# Designing a minibinder for an MmcQ/YjbR family protein

The target is an MmcQ/YjbR family DNA-binding protein from Thalassotalea euphylliae.

Target sequence: MISFAQQDKPMSDKTMDVSQTMTAKEYQQQGWKTGKVHYLNFEGGFYGIVTDQNEKLLPMNLPKAYRIEGTVLALKGEFMTDMLTTQQWGKLFKINDYKVLELGAESNTH

Starting binder: QEEEEEELSDEEFIKRIKKLLKWIIEVLKKIEKMIASGDSPERLQDYYFYLEYLIYQFNIWLERFRRAKKKKKKKQ

Here is the predicted structure of the unmutated complex.
């Protein structure tokens, strides 16, 4: 009789909880918006975020450290529909929470 | 890379900058009212973010104007 089948179970279940890397799809499944930061060089230049569902977010509070072309974010937030913008691009968006999934390739900040 | 700012008149630049200044002033008045009333502290933070956004846009438009003026002088 061999009991290793009953109780020599590897404790690897705990290691599954240690992985903190999530994909954009996994964040989307948790209700996050995911998208990419773009520098838009019309109307004098500004940063916007285009989500994977082609929503155009004009972030009012994107940290300067992440104003880098190509930065990929997972976001939670809300549109500020009662606040006016000067751009004819996107809708004003307040970021309530974010995760940086990928930092942009270059230090192309403005 | 379009030169849209070069095509705007000085009058149009000033008009847009004045509009941004007016919005900044209106947001400041709203913030003052909310501080005095003491209600809606979460909304106050929204307006702080919005003020920062408007000031950033104002500075961008000032720089656009300065660059457009400089380009007009350099073009022959």
């Amino acid at each position: 009789m061999i009991s290793f089948a009953q109780q020599d179970k590897p404790m690897s279940d705990k290691t599954m909880d240690v992985s903190q890397t999530m994909t954009a799809k996994e964040y989307q499944q948790q209700g996050w918006k995911t998208g990419k930061v773009h520098y838009l060089n019309f109307e004098g230049g500004f940063y916007g975020i285009v989500t994977d569902q082609n929503e155009k977010l004009l972030p009012m509070n994107l940290p300067k450290a992440y104003r880098i072309e190509g930065t990929v974010l997972a976001l939670k937030g809300e549109f500020m529909t009662d606040m006016l913008t000067t751009q004819q691009w996107g809708k004003l968006f307040k970021i309530n929470d974010y995760k940086v999934l990928e930092l942009g390739a270059e230090s192309n900040t403005h | 890379q379009e030169e849209e700012e070069e095509e705007l008149s000085d009058e149009e630049f000033i008009k847009r900058i004045k509009k941004l200044l007016k919005w900044i002033i209106e947001v400041l008045k709203k913030i003052e009212k909310m501080i005095a009333s003491g209600d809606s502290p979460e909304r106050l933070q929204d307006y702080y973010f919005y003020l920062e956004y408007l000031i950033y846009q104002f500075n961008i438009w000032l720089e656009r104007f300065r660059r457009a003026k400089k380009k007009k002088k350099k073009k022959q």

All structures and outcomes here are computed, and none has been tested experimentally.

## Variant 1

Problem: In the starting binder, our baseline, Arg43 on helix 2 forms a salt bridge with target Asp82. What does mutating Arg43 to Ile do?

Solution: Predicted binding is reduced, and the binder cannot be placed reliably. Losing the charge pair is a likely cause.

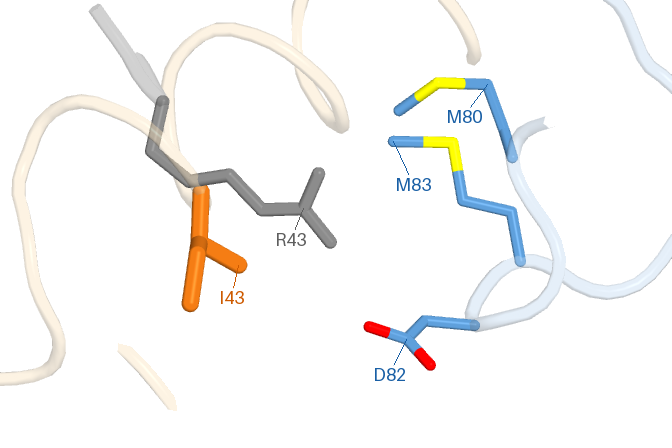
Arg43 to Ile near target Met80, Asp82 and Met83, with the old side chain gray, the new orange and target residues blue. Here and below, any dashes link polar atoms that lie close in one sampled model; a bond that most other predictions lack is treated as absent in the text.

## Variant 2

Problem: What about Arg43 to Lys, again opposite target Asp82?

Solution: This too reduces predicted binding and leaves the pose uncertain. Charge alone seems insufficient; arginine's reach and forked tip may matter.

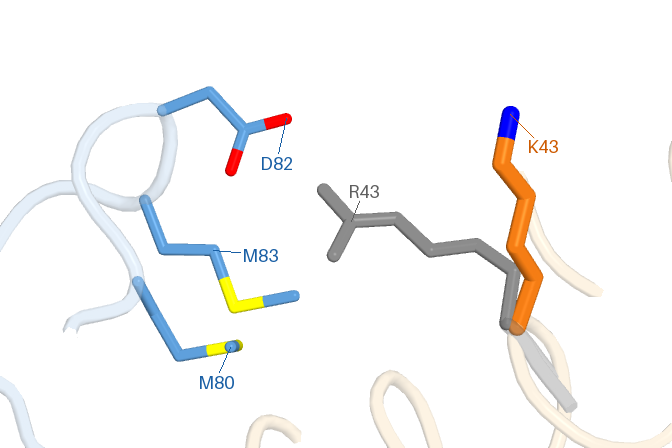
Arg43 to Lys, overlaid on the baseline pose, near target Asp82.

## Variant 3

Problem: Trp23 on helix 1 rests against target Leu84 and Thr86. How does Trp23 to Met fare?

Solution: Predicted binding is improved, and this becomes the baseline. Methionine keeps both contacts, and its flexible chain may fit this loop better than a bulky ring.

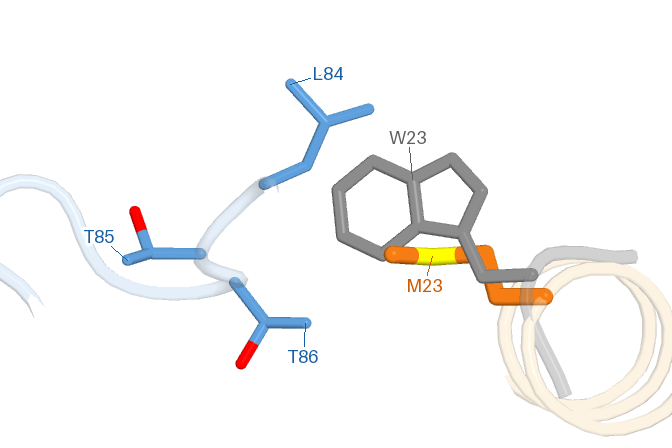
Trp23 to Met beside target Leu84, Thr85 and Thr86.

## Variant 4

Problem: Binder Tyr47 touches target Met83, and Arg64 touches target Gly44. Tyr50 meets target Met83, Leu84 and Leu92, hydrogen-bonding to Leu84's backbone. What follows from Tyr47 to Trp, Tyr50 to Phe and Arg64 to Asn?

Solution: Predicted binding is greatly reduced, with no dependable pose. Phenylalanine lacks Tyr50's hydroxyl, but any of the mutations could contribute.

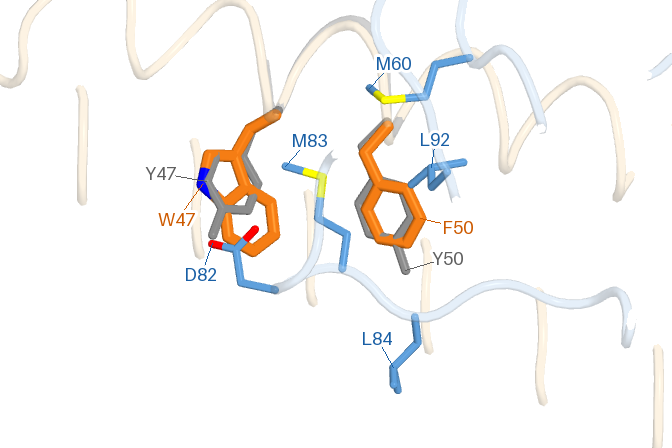
Tyr50 to Phe and Tyr47 to Trp, overlaid on the baseline pose, near target Met83, Leu84 and Leu92.

## Variant 5

Problem: Binder Glu5, in a loop, grazes target Glu43. Asp46 pairs with target Lys94, touches Met80 and lies near the like-charged Glu78. Binder Phe49 contacts target Met60, Asn61 and Lys94. How do Glu5 to Arg, Asp46 to Tyr and Phe49 to Ser perform?

Solution: Predicted binding is reduced and placement is uncertain. Losing a salt bridge and an aromatic contact may outweigh any relief of repulsion.

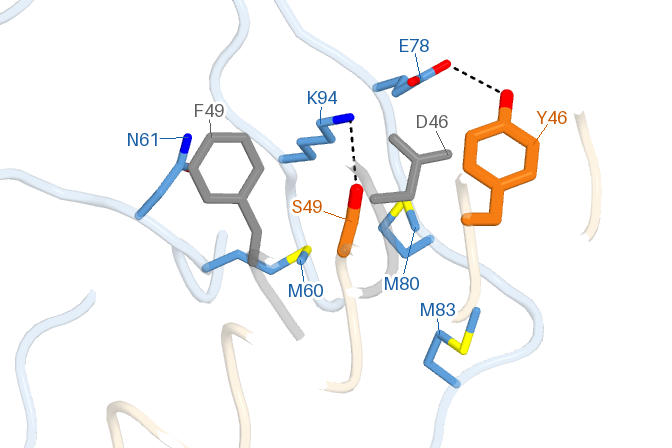
Asp46 to Tyr and Phe49 to Ser near target Met60, Glu78 and Lys94.

## Variant 6

Problem: Tyr56 on helix 2 only brushes target Tyr47 and Arg67. What does Tyr56 to Ala do?

Solution: It reduces predicted binding. Alanine makes no lasting target contact, so even the ring's light touch may count.

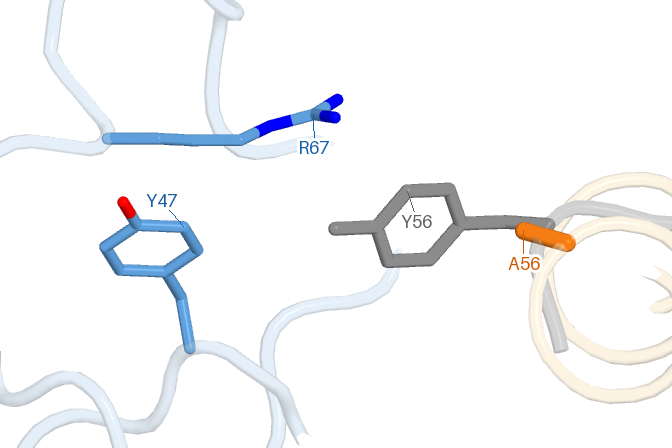
Tyr56 to Ala near target Tyr47 and Arg67.

## Variant 7

Problem: Binder Phe49, Tyr50 and Arg64 contact the target around Met60, Leu84 and Gly44, respectively. What comes of Phe49 to Tyr, Tyr50 to Phe and Arg64 to His?

Solution: Predicted binding is sharply reduced, and no clear pose emerges. As in variant 4, both Tyr50's hydroxyl and Arg64 are gone, so neither can be singled out.

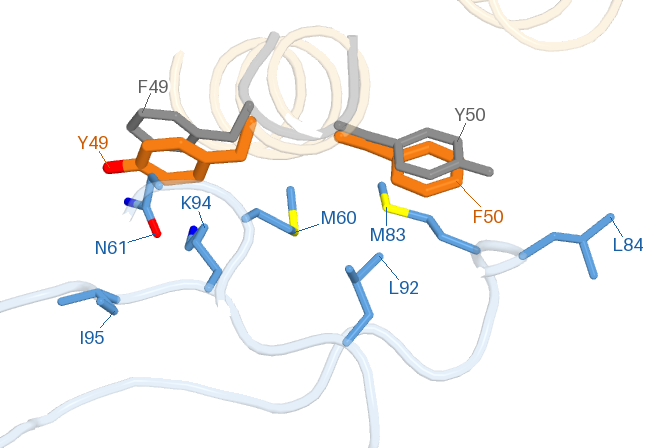
Tyr50 to Phe and Phe49 to Tyr, overlaid on the baseline pose, near target Met60, Leu84 and Lys94.

## Variant 8

Problem: Binder Tyr53 lies against target Leu58, Met60 and Leu92 and hydrogen-bonds to Thr86 and Gln87. Binder Phe49 also touches Met60, while Leu54 skims target Thr86. What happens with Phe49 to Glu, Tyr53 to Glu and Leu54 to Asp?

Solution: Predicted binding is reduced, without a trustworthy pose. Acids probably suit this hydrophobic patch poorly, since burying charge is costly.

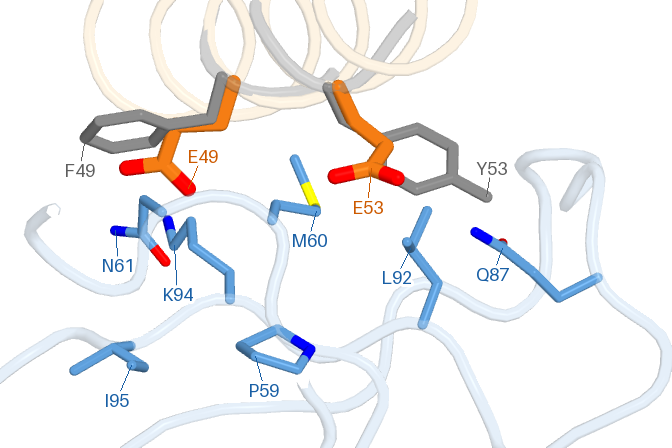
Tyr53 to Glu and Phe49 to Glu, overlaid on the baseline pose, near target Met60 and Leu92.

## Variant 9

Problem: Tyr53 combines hydrophobic packing with hydrogen bonds to target Thr86 and Gln87. How does Tyr53 to Phe compare?

Solution: Predicted binding is improved, giving a new baseline. The ring still meets target Leu58, Met60 and Leu92. The lost hydrogen bonds may not have repaid the cost of pulling the hydroxyl out of water.

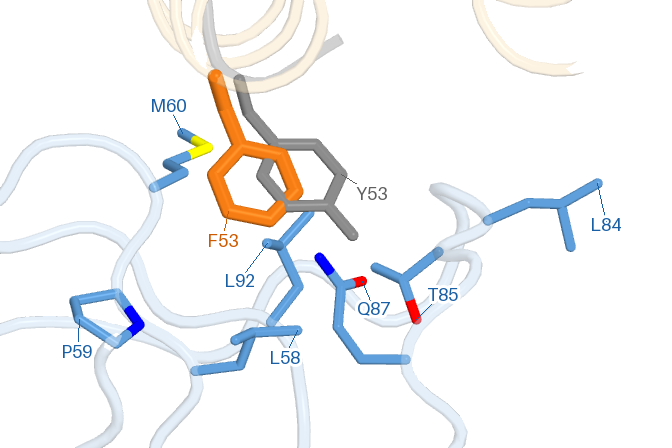
Tyr53 to Phe among target Leu58, Met60, Gln87 and Leu92.

## Variant 10

Problem: Glu3, in the binder's N-terminal loop, has no stable target contact. What does Glu3 to Asp do?

Solution: Predicted binding is essentially unchanged, and the baseline stays. Aspartate finds no steady partner either.

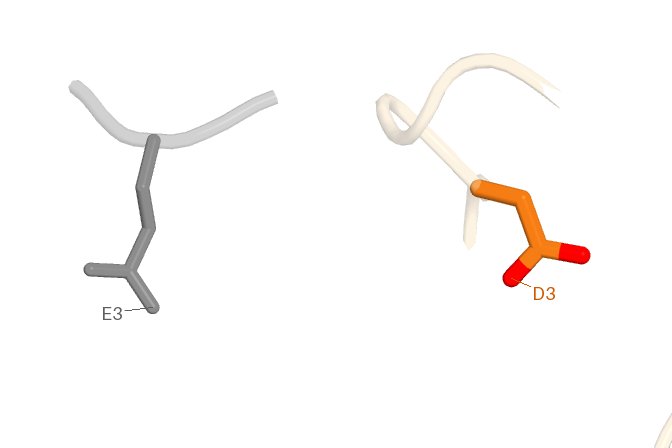
Glu3 to Asp, with the old binder overlaid on the new pose and no target residue nearby.

## Variant 11

Problem: Neighboring Glu2 also lacks a steady target contact. What about Glu2 to Asn?

Solution: Again predicted binding is about unchanged, so Glu2 stays. Asparagine gains no lasting contact, and charge here appears unimportant.

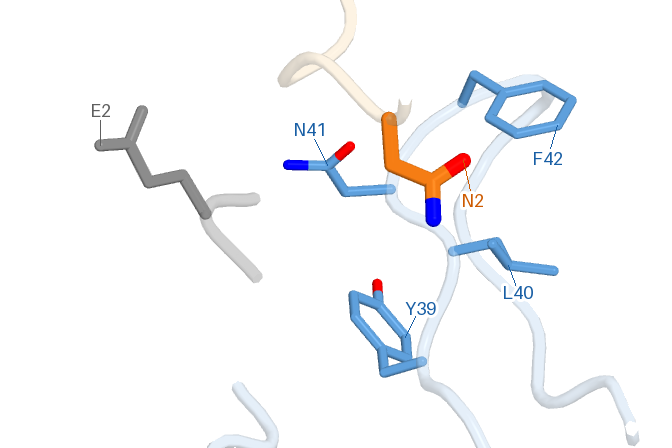
Glu2 to Asn, with the old binder overlaid on the new pose, near target Tyr39 through Phe42.

## Variant 12

Problem: Gln57 on helix 2 hydrogen-bonds to target Gln87. What is the effect of Gln57 to Val?

Solution: Predicted binding is roughly unchanged, and Gln57 is retained. Valine packs against Gln87 instead. Binder Tyr56 gains a hydrogen bond to target Tyr47's backbone and binder Ile60 meets target Phe46, but binder Arg16 loses its salt bridge to target Glu43. These shifts may cancel.

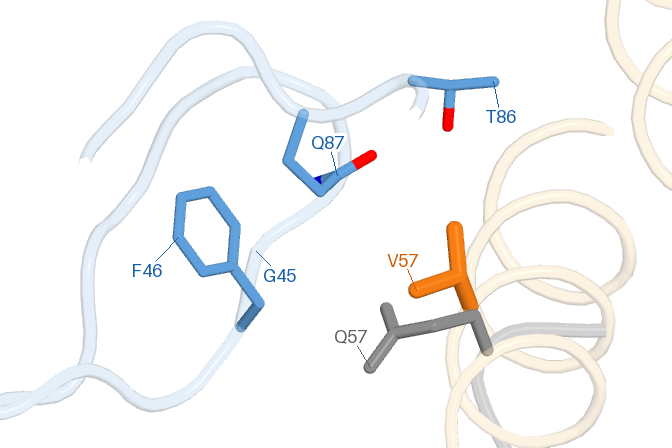
Gln57 to Val near target Phe46 and Gln87.

## Variant 13

Problem: Binder Phe53 sits against target Leu58, Met60 and Leu92. How does Phe53 to Met fare?

Solution: Predicted binding is greatly reduced, and the pose becomes unreliable. Hydrophobicity alone seems inadequate; the patch probably needs a flat, rigid ring.

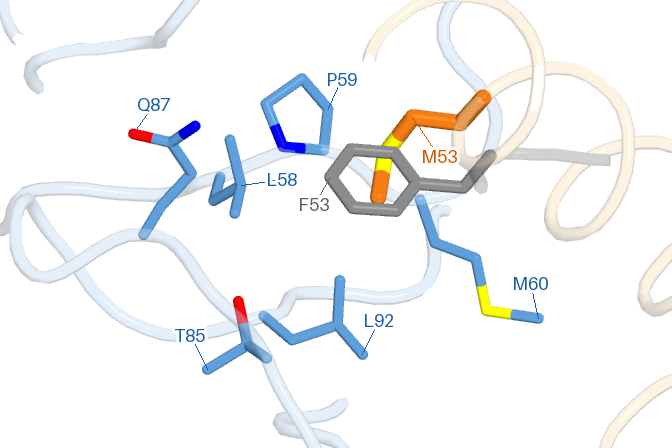
Phe53 to Met among target Leu58, Met60 and Leu92.

## Variant 14

Problem: Binder Tyr56 now grazes only target Arg67. What does Tyr56 to Gln do?

Solution: Predicted binding is reduced. Glutamine grazes Arg67 too, so contacts do not explain the difference, though alanine's similar result suggests the ring matters.

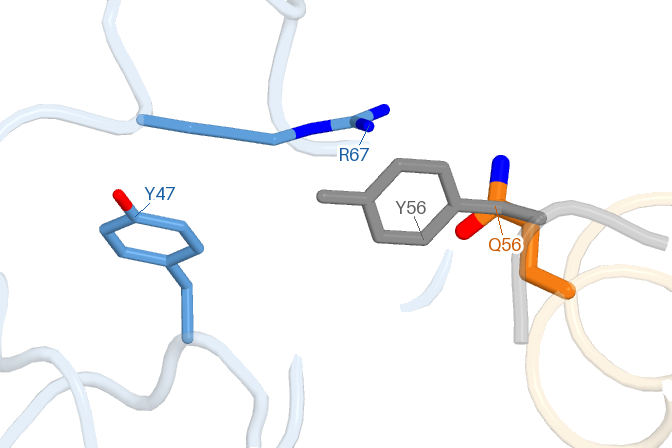
Tyr56 to Gln near target Tyr47 and Arg67.

## Variant 15

Problem: Trp61 on helix 2 leans on target Glu43 and Gly44. What follows from Trp61 to Asn?

Solution: Predicted binding is improved, and the variant becomes the baseline. Asparagine touches Gly44 and hydrogen-bonds to its backbone, as binder Glu6 now does too. These bonds may outweigh the loss of binder Arg16's salt bridge and binder Phe49's contact with target Lys94.

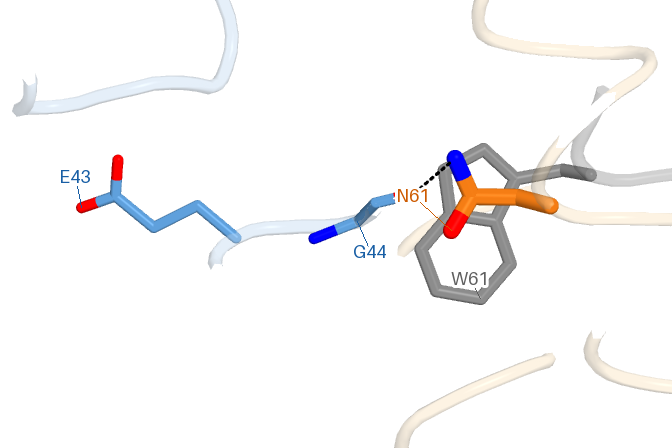
Trp61 to Asn beside target Glu43 and Gly44.

## Variant 16

Problem: Binder Tyr47 rests on target Met83. What does Tyr47 to Trp do alone?

Solution: It reduces predicted binding. Tryptophan still touches Met83, but binder Tyr56 loses a hydrogen bond to target His110's backbone. The larger ring may shift the helix.

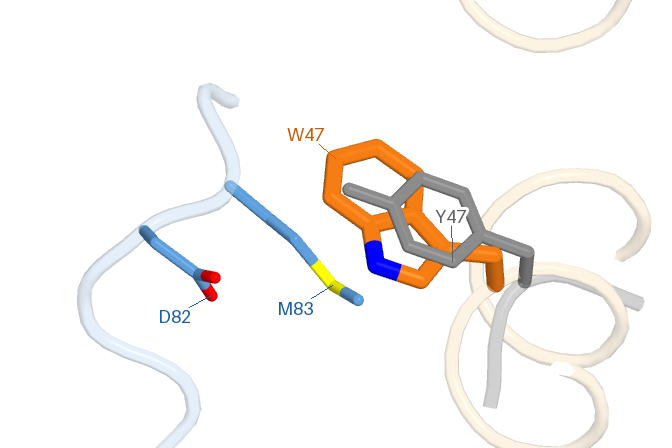
Tyr47 to Trp near target Asp82 and Met83.

## Variant 17

Problem: Binder Leu8, in a loop, has no steady target contact. Ile60 brushes target Tyr39, Gly44 and Gly45, and binder Asn61 bonds to Gly44's backbone. How do Leu8 to Tyr, Ile60 to Ala and Asn61 to Trp perform?

Solution: Predicted binding is improved, and all three enter the baseline. Tyr8 grazes target Glu43, and Ala60 the two glycines. Trp61 packs against Glu43 and Gly44; it and binder Gln57 hydrogen-bond to Glu43's backbone. Binder Arg16 regains its salt bridge, while Glu6 loses its backbone bond. Alanine may let tryptophan settle better than before, but no mutation is isolated.

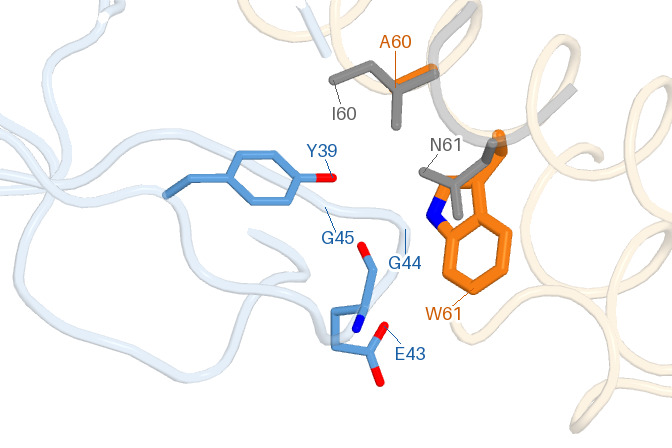
Asn61 to Trp and Ile60 to Ala near target Glu43, Gly44 and Gly45.

## Variant 18

Problem: Binder Phe53 now contacts target Leu58, Met60, Thr85 and Leu92. What does Phe53 to Tyr do here?

Solution: Predicted binding is reduced, so Phe53 stays. Tyrosine hydrogen-bonds to target Gln87 and Thr86's backbone but leaves Met60, and binder Lys19 loses contact with Thr86. As in variant 9, the hydroxyl seems to cost more than it provides.

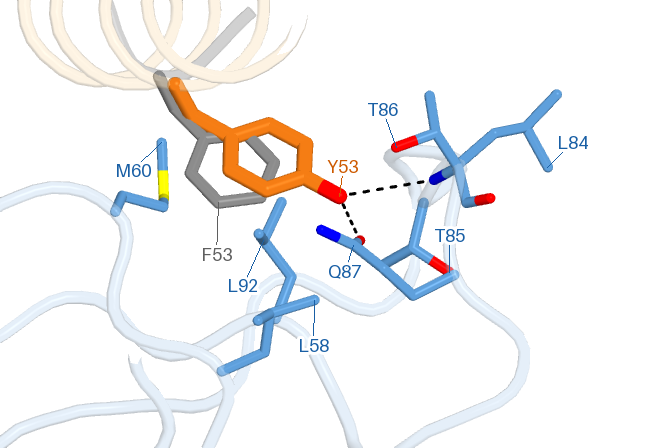
Phe53 to Tyr among target Leu58, Met60, Thr86, Gln87 and Leu92.

## What this target wants

Variant 17 is the best design, with predicted binding greatly improved over the start. It carries Leu8 to Tyr, Trp23 to Met, Tyr53 to Phe and Ile60 to Ala.

Final binder: QEEEEEEYSDEEFIKRIKKLLKMIIEVLKKIEKMIASGDSPERLQDYYFYLEFLIYQFNAWLERFRRAKKKKKKKQ

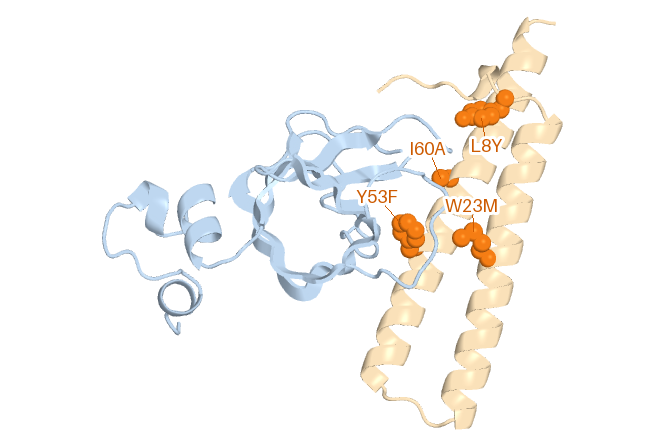
The final complex, with the target pale blue, the binder pale orange and changed side chains as orange spheres.

The predictions favor an aromatic face on binder helix 2, centered on Phe53 against target Leu58, Met60 and Leu92. They also favor tyrosine at binder positions 47 and 56, Met23 against target Leu84 to Thr86, and Arg43 opposite target Asp82. Binder Asp46, Phe49, Tyr50 and Arg64 look worth keeping, though each changes only alongside other mutations.

At the target's Glu43–Gly45 loop, the predictions favor backbone hydrogen bonds, from Asn61 or from Trp61 accompanied by Ala60 and Tyr8. Binder positions 2, 3 and 57 tolerate the substitutions tried. The predictions argue against acids facing the hydrophobic patch, methionine or tyrosine at binder position 53, tryptophan at 47, and replacing Arg43 even with lysine.